# A minibinder against cysteine dioxygenase

Target, cysteine dioxygenase: MTATFPTSSRLTSTAPALRQRRPGPQTARAALAQYLARRDPLQDVDLTFPERTWVRVEQGVDADIWLITWPVGSSTGWHDHGSASGAFVVLEGALTEYVWTGVATATTLASPGVQEFDGSHIHDVVNHGTRTAVSLHAYAPSLAAMTRYELVRGRLQVTSVEQRGETW

Starting binder: MSDEELRRYEAALPPELRPTFRRLLAKHGDAFRAHLRKKQERAQREAGDDPRALAEAARRYRAFLRPSPF

Predicted starting complex, target first:
């Protein structure tokens, strides 16, 4: 059975003109879909470079979009996205996503499936495949912060807290 | 990329990125040279004839020299 995209919910203001709609996972997913309708990011990736690479290919009002290459065996390590929601799609190869909810649960992702998440998502994404993978990621709102973790004796321990700026 | 092109590329980097540039060049050699050429070509394609757009695109495409956000 192929997995279907989960229905995401949005917080909406009931008062007219008092608040803008807040970005959420569906915002990130829509940004990916709109980008892919206009662009073919695979035209310019370098599948042969042996380090993980990244580039922010779009910075919009509602979301940022990042293109990432993953040599075999490369990973993010455990991290979150601050309060940002996100989505990603695997464009080439496959990636395994480990999600932490007190235990680690693994899912292998390949095109055309999209993984959405809200601001509480903690994961570690790894290329366990046999060739370089490519993925496109959206963060809504723009990625501003990230906490990194190490799994020690069944618990995630913070190893760094990072802010957008000179670091990335 | 030629040795002269690499020297120009390195000289244009913010100083804090130069150690990483040198490390990747030493580690990967021709693969790194090819990677830089592809990034420069992508930046040029995006920018067309606009020099400010070229500078912005080039900064984005060399950002991998910084620690990854992930």

All structures and all effects on binding described here were predicted by computer, and none was measured.

## The Phe49 loop of the target

The first mutant carried His28Tyr in helix 2 of the binder, and predicted binding went down. The histidine had rested against the target's Phe49, Pro50 and Glu51 and formed a hydrogen bond to Glu51. Tyrosine did all the same things, so the contacts did not explain the loss. The starting design was kept.

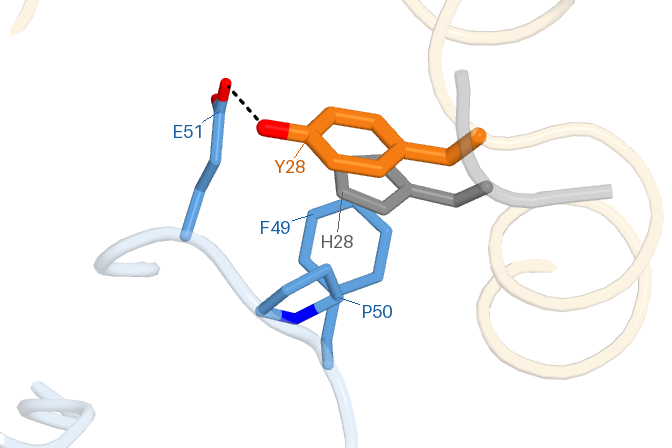
His28Tyr, with the old side chain in gray, the new one in orange and the target's Phe49, Pro50 and Glu51 in blue. In every panel, a dashed line is a polar contact in that particular model; the discussion ignores those that don't recur across predictions.

After Ala31Phe in helix 3, the binder was expected to bind more loosely. The small alanine had only grazed the target's Phe49 and Pro50, whereas phenylalanine pressed against Thr48 and Pro50. Extra contact need not be favorable: a rigid ring may have crowded a spot where the helix already ran close to the loop. Alanine stayed.

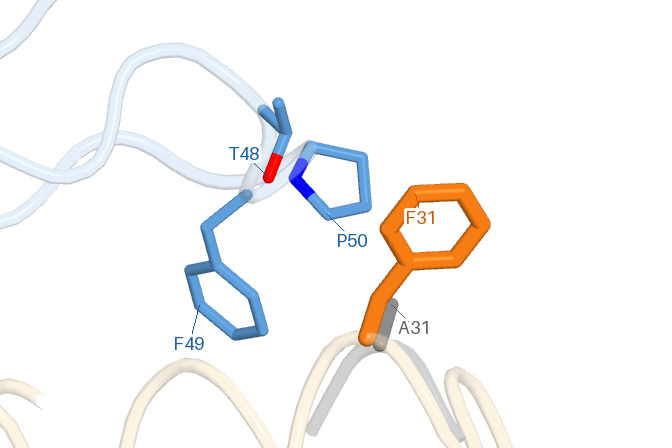
Ala31Phe beside the target's Thr48, Phe49 and Pro50.

## Around the target's Trp54 and the binder's tail

The binder with Ser68Phe, a swap in its C-terminal tail, matched the best design so far in predicted binding. Serine had made a hydrogen bond to the target's Arg52 and, through its backbone, another to Arg148. Phenylalanine gave up both and leaned on the target's Trp54.

Elsewhere, binder Arg23 gained a salt bridge to target Glu51, and binder Arg42 exchanged its salt bridge with target Asp44 for a hydrogen bond to that residue's backbone and contact with Val45. Gains and losses may have cancelled, and the swap was not adopted.

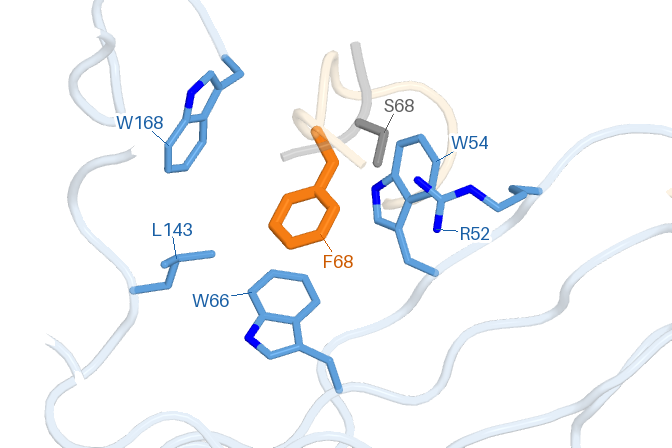
Ser68Phe among the target's Arg52, Trp54, Trp66, Leu143 and Trp168.

For Ala63Asp in helix 4, the direction of predicted binding was upward. Both the old and the new side chain lay against the target's Trp54, and no new contact accounted for the gain. An electrostatic effect of the added negative charge was possible but unproven. This mutant became the best design so far.

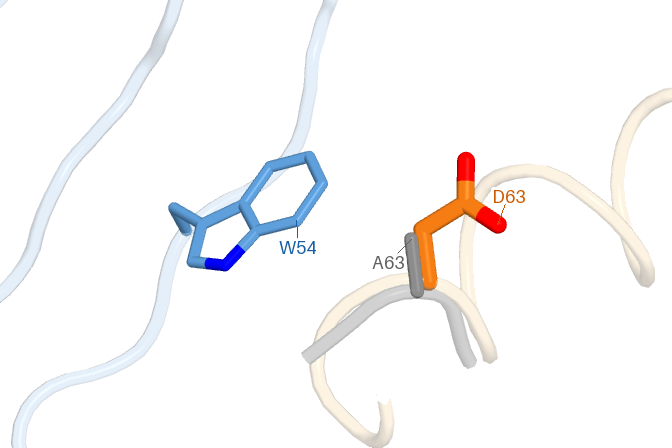
Ala63Asp next to the target's Trp54.

His35Pro/Phe70His, when placed in that design, shifted predicted binding sharply for the worse. His35 in helix 3 had hydrogen-bonded to the target's Asp46 and nestled against Phe49 and Thr53. Phe70, at the tip of the tail, had sat among the target's Trp66, Ile68, Thr76, His79, Tyr139, Leu143 and Met146.

The mutant could not be placed on the target with confidence and was discarded. Proline lacks the backbone NH that a helix relies on, and histidine is more polar than phenylalanine, so either swap could have done the damage.

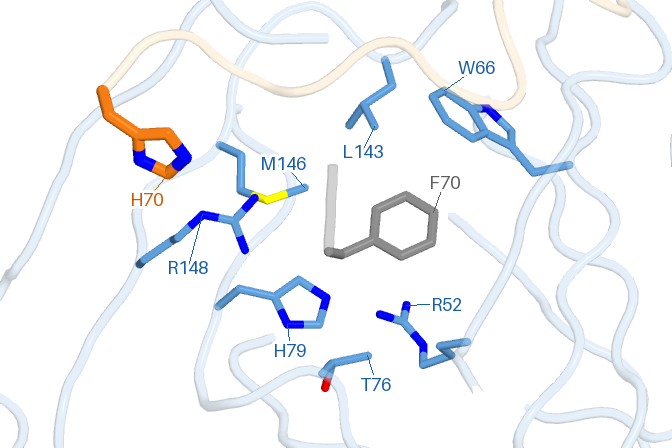
Phe70His, with the mutant laid onto the earlier design's pose, near the target's Arg52, Trp66, His79, Leu143 and Met146.

## The target's loop from Asp44 to Arg52

The next change was Ala31Trp, and the modelled hold on the target became far looser. Where alanine had lightly brushed the target's Phe49 and Pro50, tryptophan left the binder with no reliable bound arrangement. Since the larger ring fared even worse than phenylalanine had, a shortage of room seemed the likely cause. The swap was rejected.

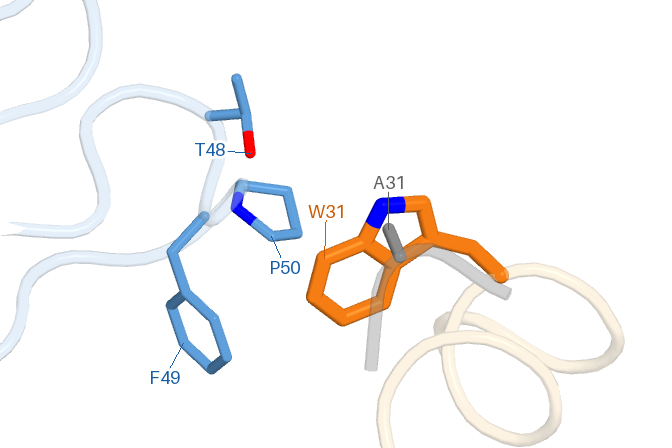
Ala31Trp with the target's Thr48, Phe49 and Pro50.

When Arg42Phe/Ser68Pro was made, predicted binding went up. In helix 3, Arg42 had formed a salt bridge with the target's Asp44, while phenylalanine lay across both Asp44 and Val45. In the tail, proline lost serine's hydrogen bond to the target's Arg52, but fitted against Arg52 and Trp54 and kept the backbone bond to Arg148. Binder Arg45 also gained a hydrogen bond to the backbone of target Gln43, and binder Phe70 exchanged target Thr76 for His137.

Broader nonpolar contact and a tail stiffened by proline were both plausible reasons, though neither swap was tested alone. Both were carried forward with Ala63Asp.

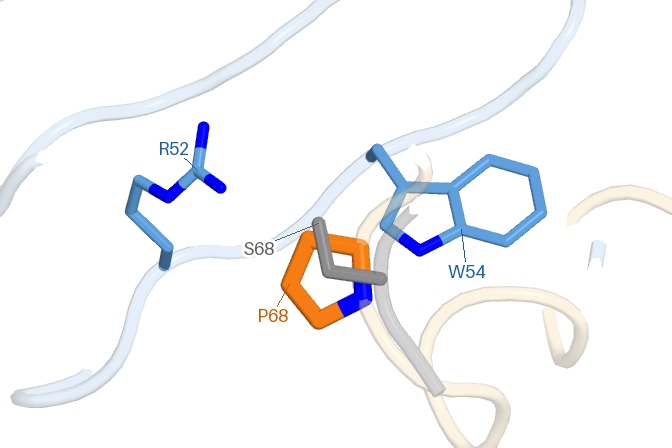
Ser68Pro beside the target's Arg52 and Trp54.

After Lys38Tyr in helix 3, the binder was expected to bind about as before. Lysine had made a salt bridge to the target's Asp46 and a hydrogen bond to Thr48. Tyrosine simply rested on Asp46, and binder Pro68 lost its backbone bond to target Arg148. The charge pair therefore seemed dispensable, but without a gain the swap was not kept.

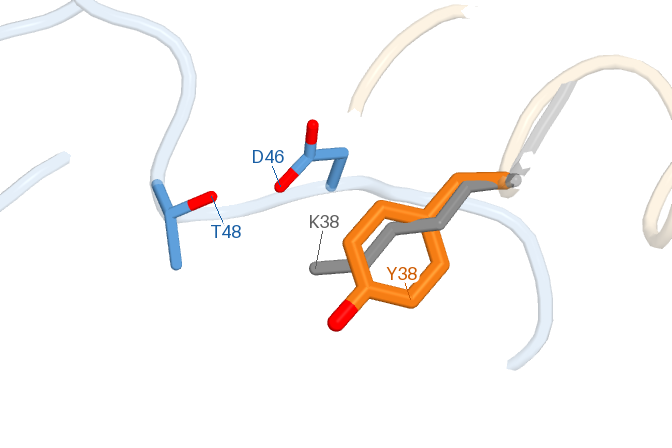
Lys38Tyr near the target's Asp46 and Thr48.

The binder with Lys27Met in helix 2 was predicted to roughly equal the best design so far. Lysine's salt bridge to the target's Glu51 gave way to a glancing contact, and the bond from binder Pro68 to target Arg148 again disappeared. Salt bridges on a protein surface often contribute little because water competes for both charges, which may have applied here. Lysine was retained.

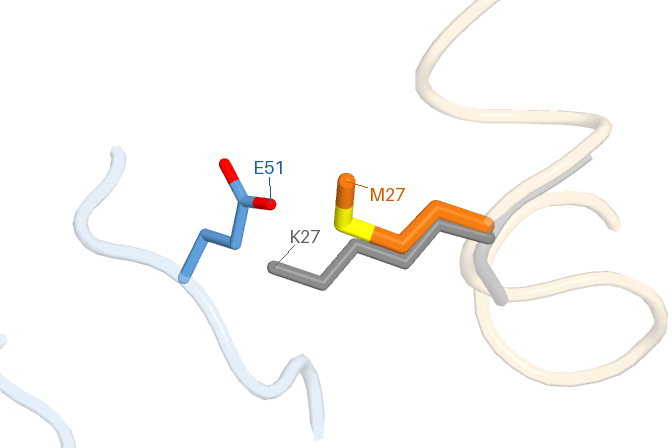
Lys27Met next to the target's Glu51.

## The Trp54 strand and the pocket around the tail

Phe64Arg/Pro69Trp, placed in the best design so far, caused a large unfavorable shift in computed binding. Phe64 in helix 4 had rested on the target's Thr53, whereas arginine lay against Trp54 and Val55. Pro69 had fitted among the target's Trp54, Trp66 and Trp168, with a backbone hydrogen bond to Arg148. Tryptophan lost all of these and touched only Met146, and binder Asp63 came away from target Trp54.

A compact proline ring sits well against aromatic faces, so losing that fit was a reasonable suspect, although the arginine could also have contributed. The pair was dropped.

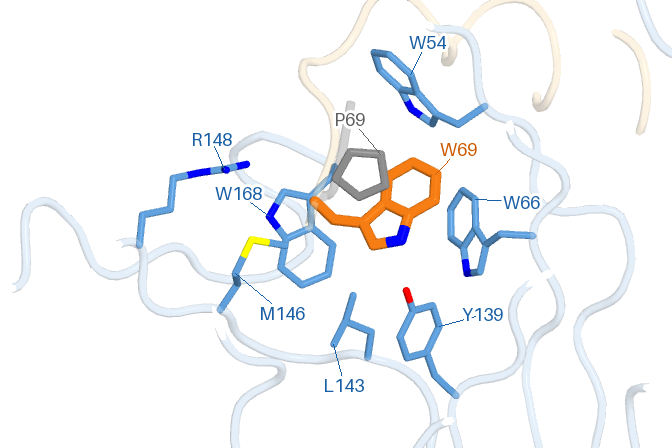
Pro69Trp among the target's Trp54, Trp66, Met146, Arg148 and Trp168.

With Lys39Arg in helix 3, predicted binding moved upward. Lysine had scarcely reached the target's Thr53. Arginine, which is longer and offers more hydrogen-bond donors, bonded to the backbone of target Trp54, and binder Phe64 gained contact with the same residue. Either contact might have helped, though their appearance alone did not establish the cause. The swap joined the best design so far.

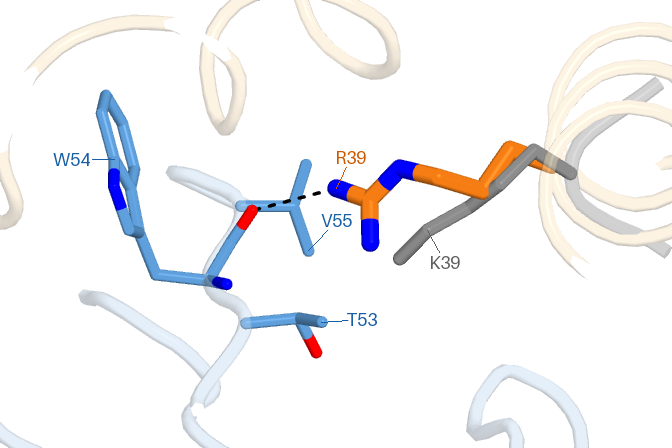
Lys39Arg alongside the target's Thr53, Trp54 and Val55.

Introducing Arg23Val/Phe70Met left predicted binding about where it was. In helix 2, valine gave up arginine's salt bridge to the target's Glu51 and found no lasting partner. In the tail, methionine kept the backbone bond to the target's Arg52 and the contacts with Ile68, His79 and Tyr139, but lost Trp66, His137, Leu143 and Met146. A flexible nonpolar chain apparently served adequately in this pocket, unless the two swaps offset each other. Neither was kept.

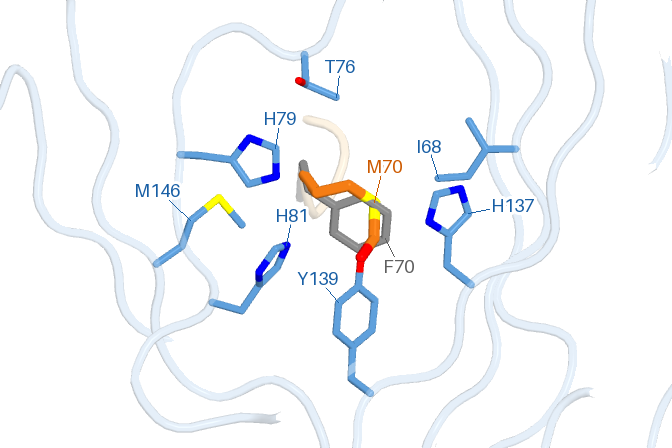
Phe70Met among the target's Ile68, His79, His137, Tyr139 and Met146.

The change Arg39Ile made the modelled hold neither clearly tighter nor looser. Isoleucine lost the hydrogen bond to the backbone of the target's Trp54 and made no consistent contact, while binder Phe64 exchanged target Trp54 for Phe49. That hydrogen bond was thus an insufficient explanation for the earlier gain, since a side chain unable to form it did about as well. Arginine remained.

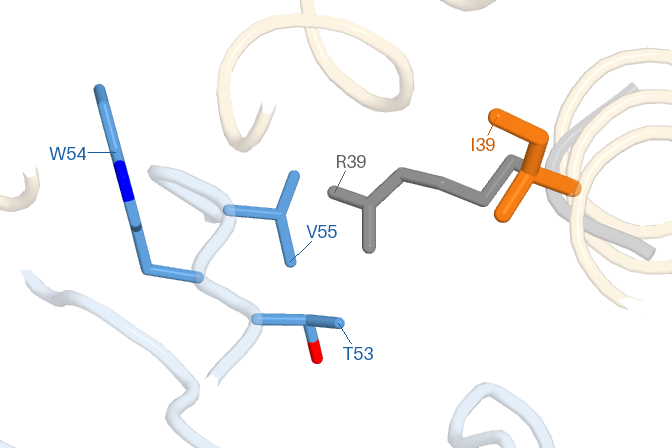
Arg39Ile alongside the target's Thr53, Trp54 and Val55.

## Helices 3 and 4 and the adjoining tail

When Lys38Arg was made, predicted binding stayed put. Arginine preserved lysine's close contact and salt bridge with the target's Asp46 and added a hydrogen bond to Thr48. Lysine, tyrosine and arginine had now performed alike here, suggesting that the exact polar contacts mattered little. Lysine was left in place.

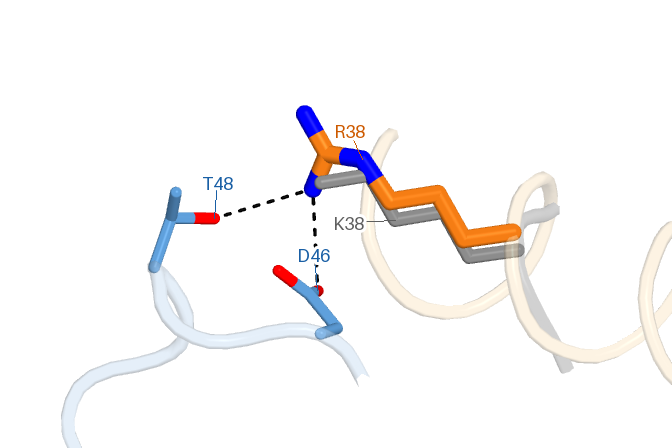
Lys38Arg near the target's Asp46 and Thr48.

After Ala31Asn, the binder was expected to bind much as it had. Like alanine, asparagine only skimmed the target's Phe49 and Pro50. This fitted the idea that the position had room for a modest side chain but not for an aromatic ring. The swap was not carried forward.

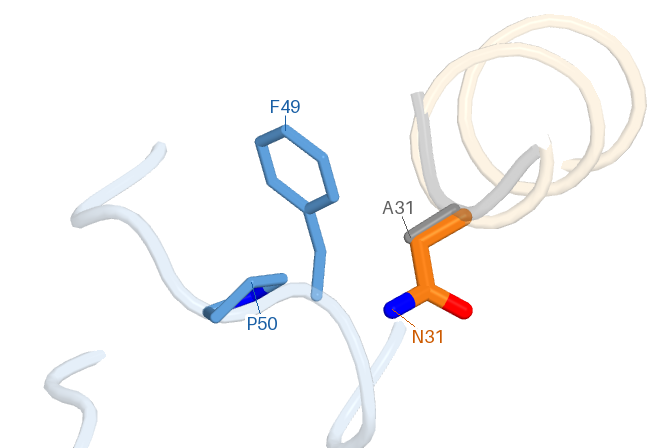
Ala31Asn beside the target's Phe49 and Pro50.

The binder with Tyr61Phe/Pro69Leu came out level with the best design so far in computed binding. In helix 4, phenylalanine kept tyrosine's contact with the target's Val55 and added Asp44. In the tail, leucine held on to the target's Trp66 and Trp168 and the backbone bond to Arg148, exchanging Trp54 for Leu143. Binder Phe70 lost touch with target His137.

Unlike tryptophan, leucine preserved most of proline's contacts, which may be why it was tolerated. The design was left unchanged.

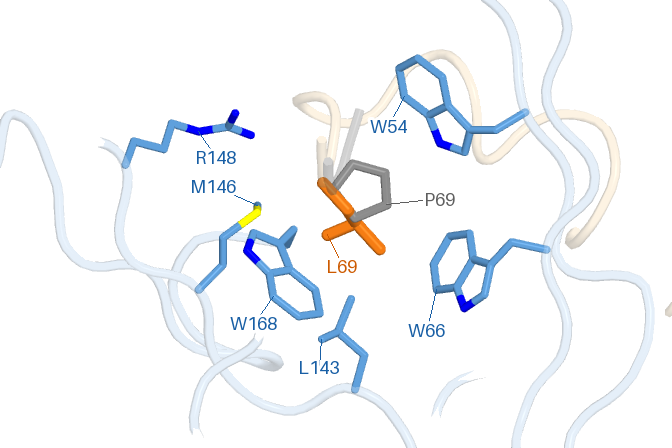
Pro69Leu among the target's Trp54, Trp66, Leu143, Arg148 and Trp168.

For Ala31Leu/Lys38His, the predicted direction was downward. Leucine bore on the target's Pro50, which alanine had only grazed. Histidine lost the salt bridge to the target's Asp46, settling against Val45 and Asp46 and bonding to the backbone of Asp44. Binder Phe42 and Phe64 also parted from target Val45 and Thr53, respectively. Crowding at position 31 would agree with the earlier mutants, but histidine's share could not be separated out, and both swaps were set aside.

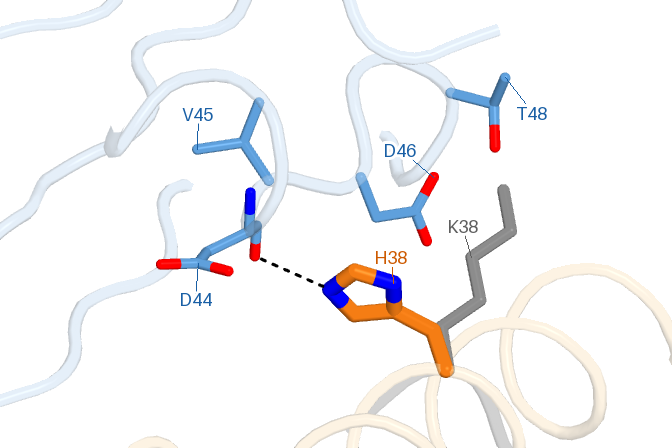
Lys38His near the target's Asp44, Val45, Asp46 and Thr48.

His35Trp, placed in the best design so far, greatly loosened the predicted hold on the target. Histidine had fitted among the target's Asp46, Phe49 and Thr53, with a hydrogen bond to Asp46. Tryptophan instead bonded to Thr48 and lay against Phe49 and Pro50. Its neighbors suffered too: binder Lys38 lost its contact and salt bridge with target Asp46, and binder Arg39 lost its bond to target Trp54. The larger ring probably disturbed the seating of helix 3, and histidine was kept.

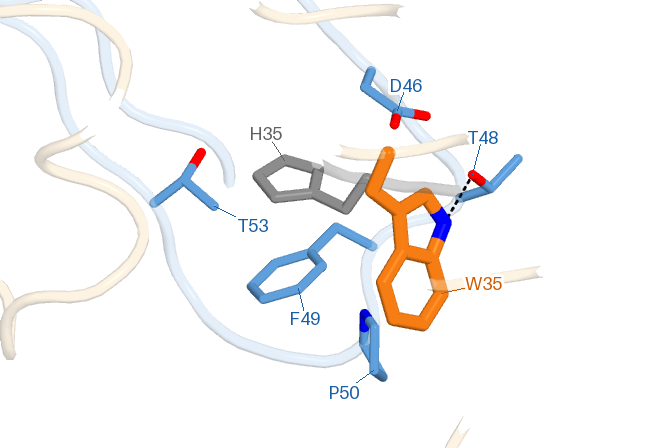
His35Trp among the target's Asp46, Thr48, Phe49, Pro50 and Thr53.

## The interface as a whole

The best design overall carried Lys39Arg/Arg42Phe/Ala63Asp/Ser68Pro. It was predicted to bind far better than the starting binder, and its interface was modelled with confidence.

Final binder: MSDEELRRYEAALPPELRPTFRRLLAKHGDAFRAHLRKRQEFAQREAGDDPRALAEAARRYRDFLRPPPF

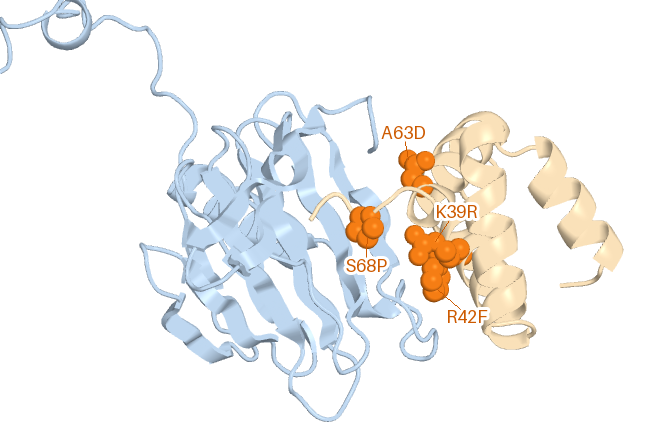
The whole final complex, with the target in pale blue, the binder in pale orange and the side chains that differ from the start as orange spheres.

The predictions favored a close, uncrowded fit against the target's loop from Asp46 to Glu51. On the binder, that meant histidine at positions 28 and 35 and a small side chain, alanine or asparagine, at 31. Phenylalanine at 42, facing target Asp44 and Val45, was favored together with proline at 68. Near target Trp54, aspartate was preferred to alanine at 63 and arginine to lysine at 39, although isoleucine served about as well at 39.

The binder's tail supplied another broad patch of contact, with Pro69 among three target tryptophans and Phe70 in a largely nonpolar pocket. Leucine at 69 and methionine at 70 were each tolerated within a double mutant, pointing to a nonpolar side chain of moderate size at both. Individual salt bridges from binder positions 23, 27 and 38 appeared dispensable.

The predictions argued against tyrosine at 28, bulky side chains at 31 and tryptophan at 35. They also strongly disfavored His35Pro/Phe70His and Phe64Arg/Pro69Trp, though in neither pair could the loss be assigned to one swap.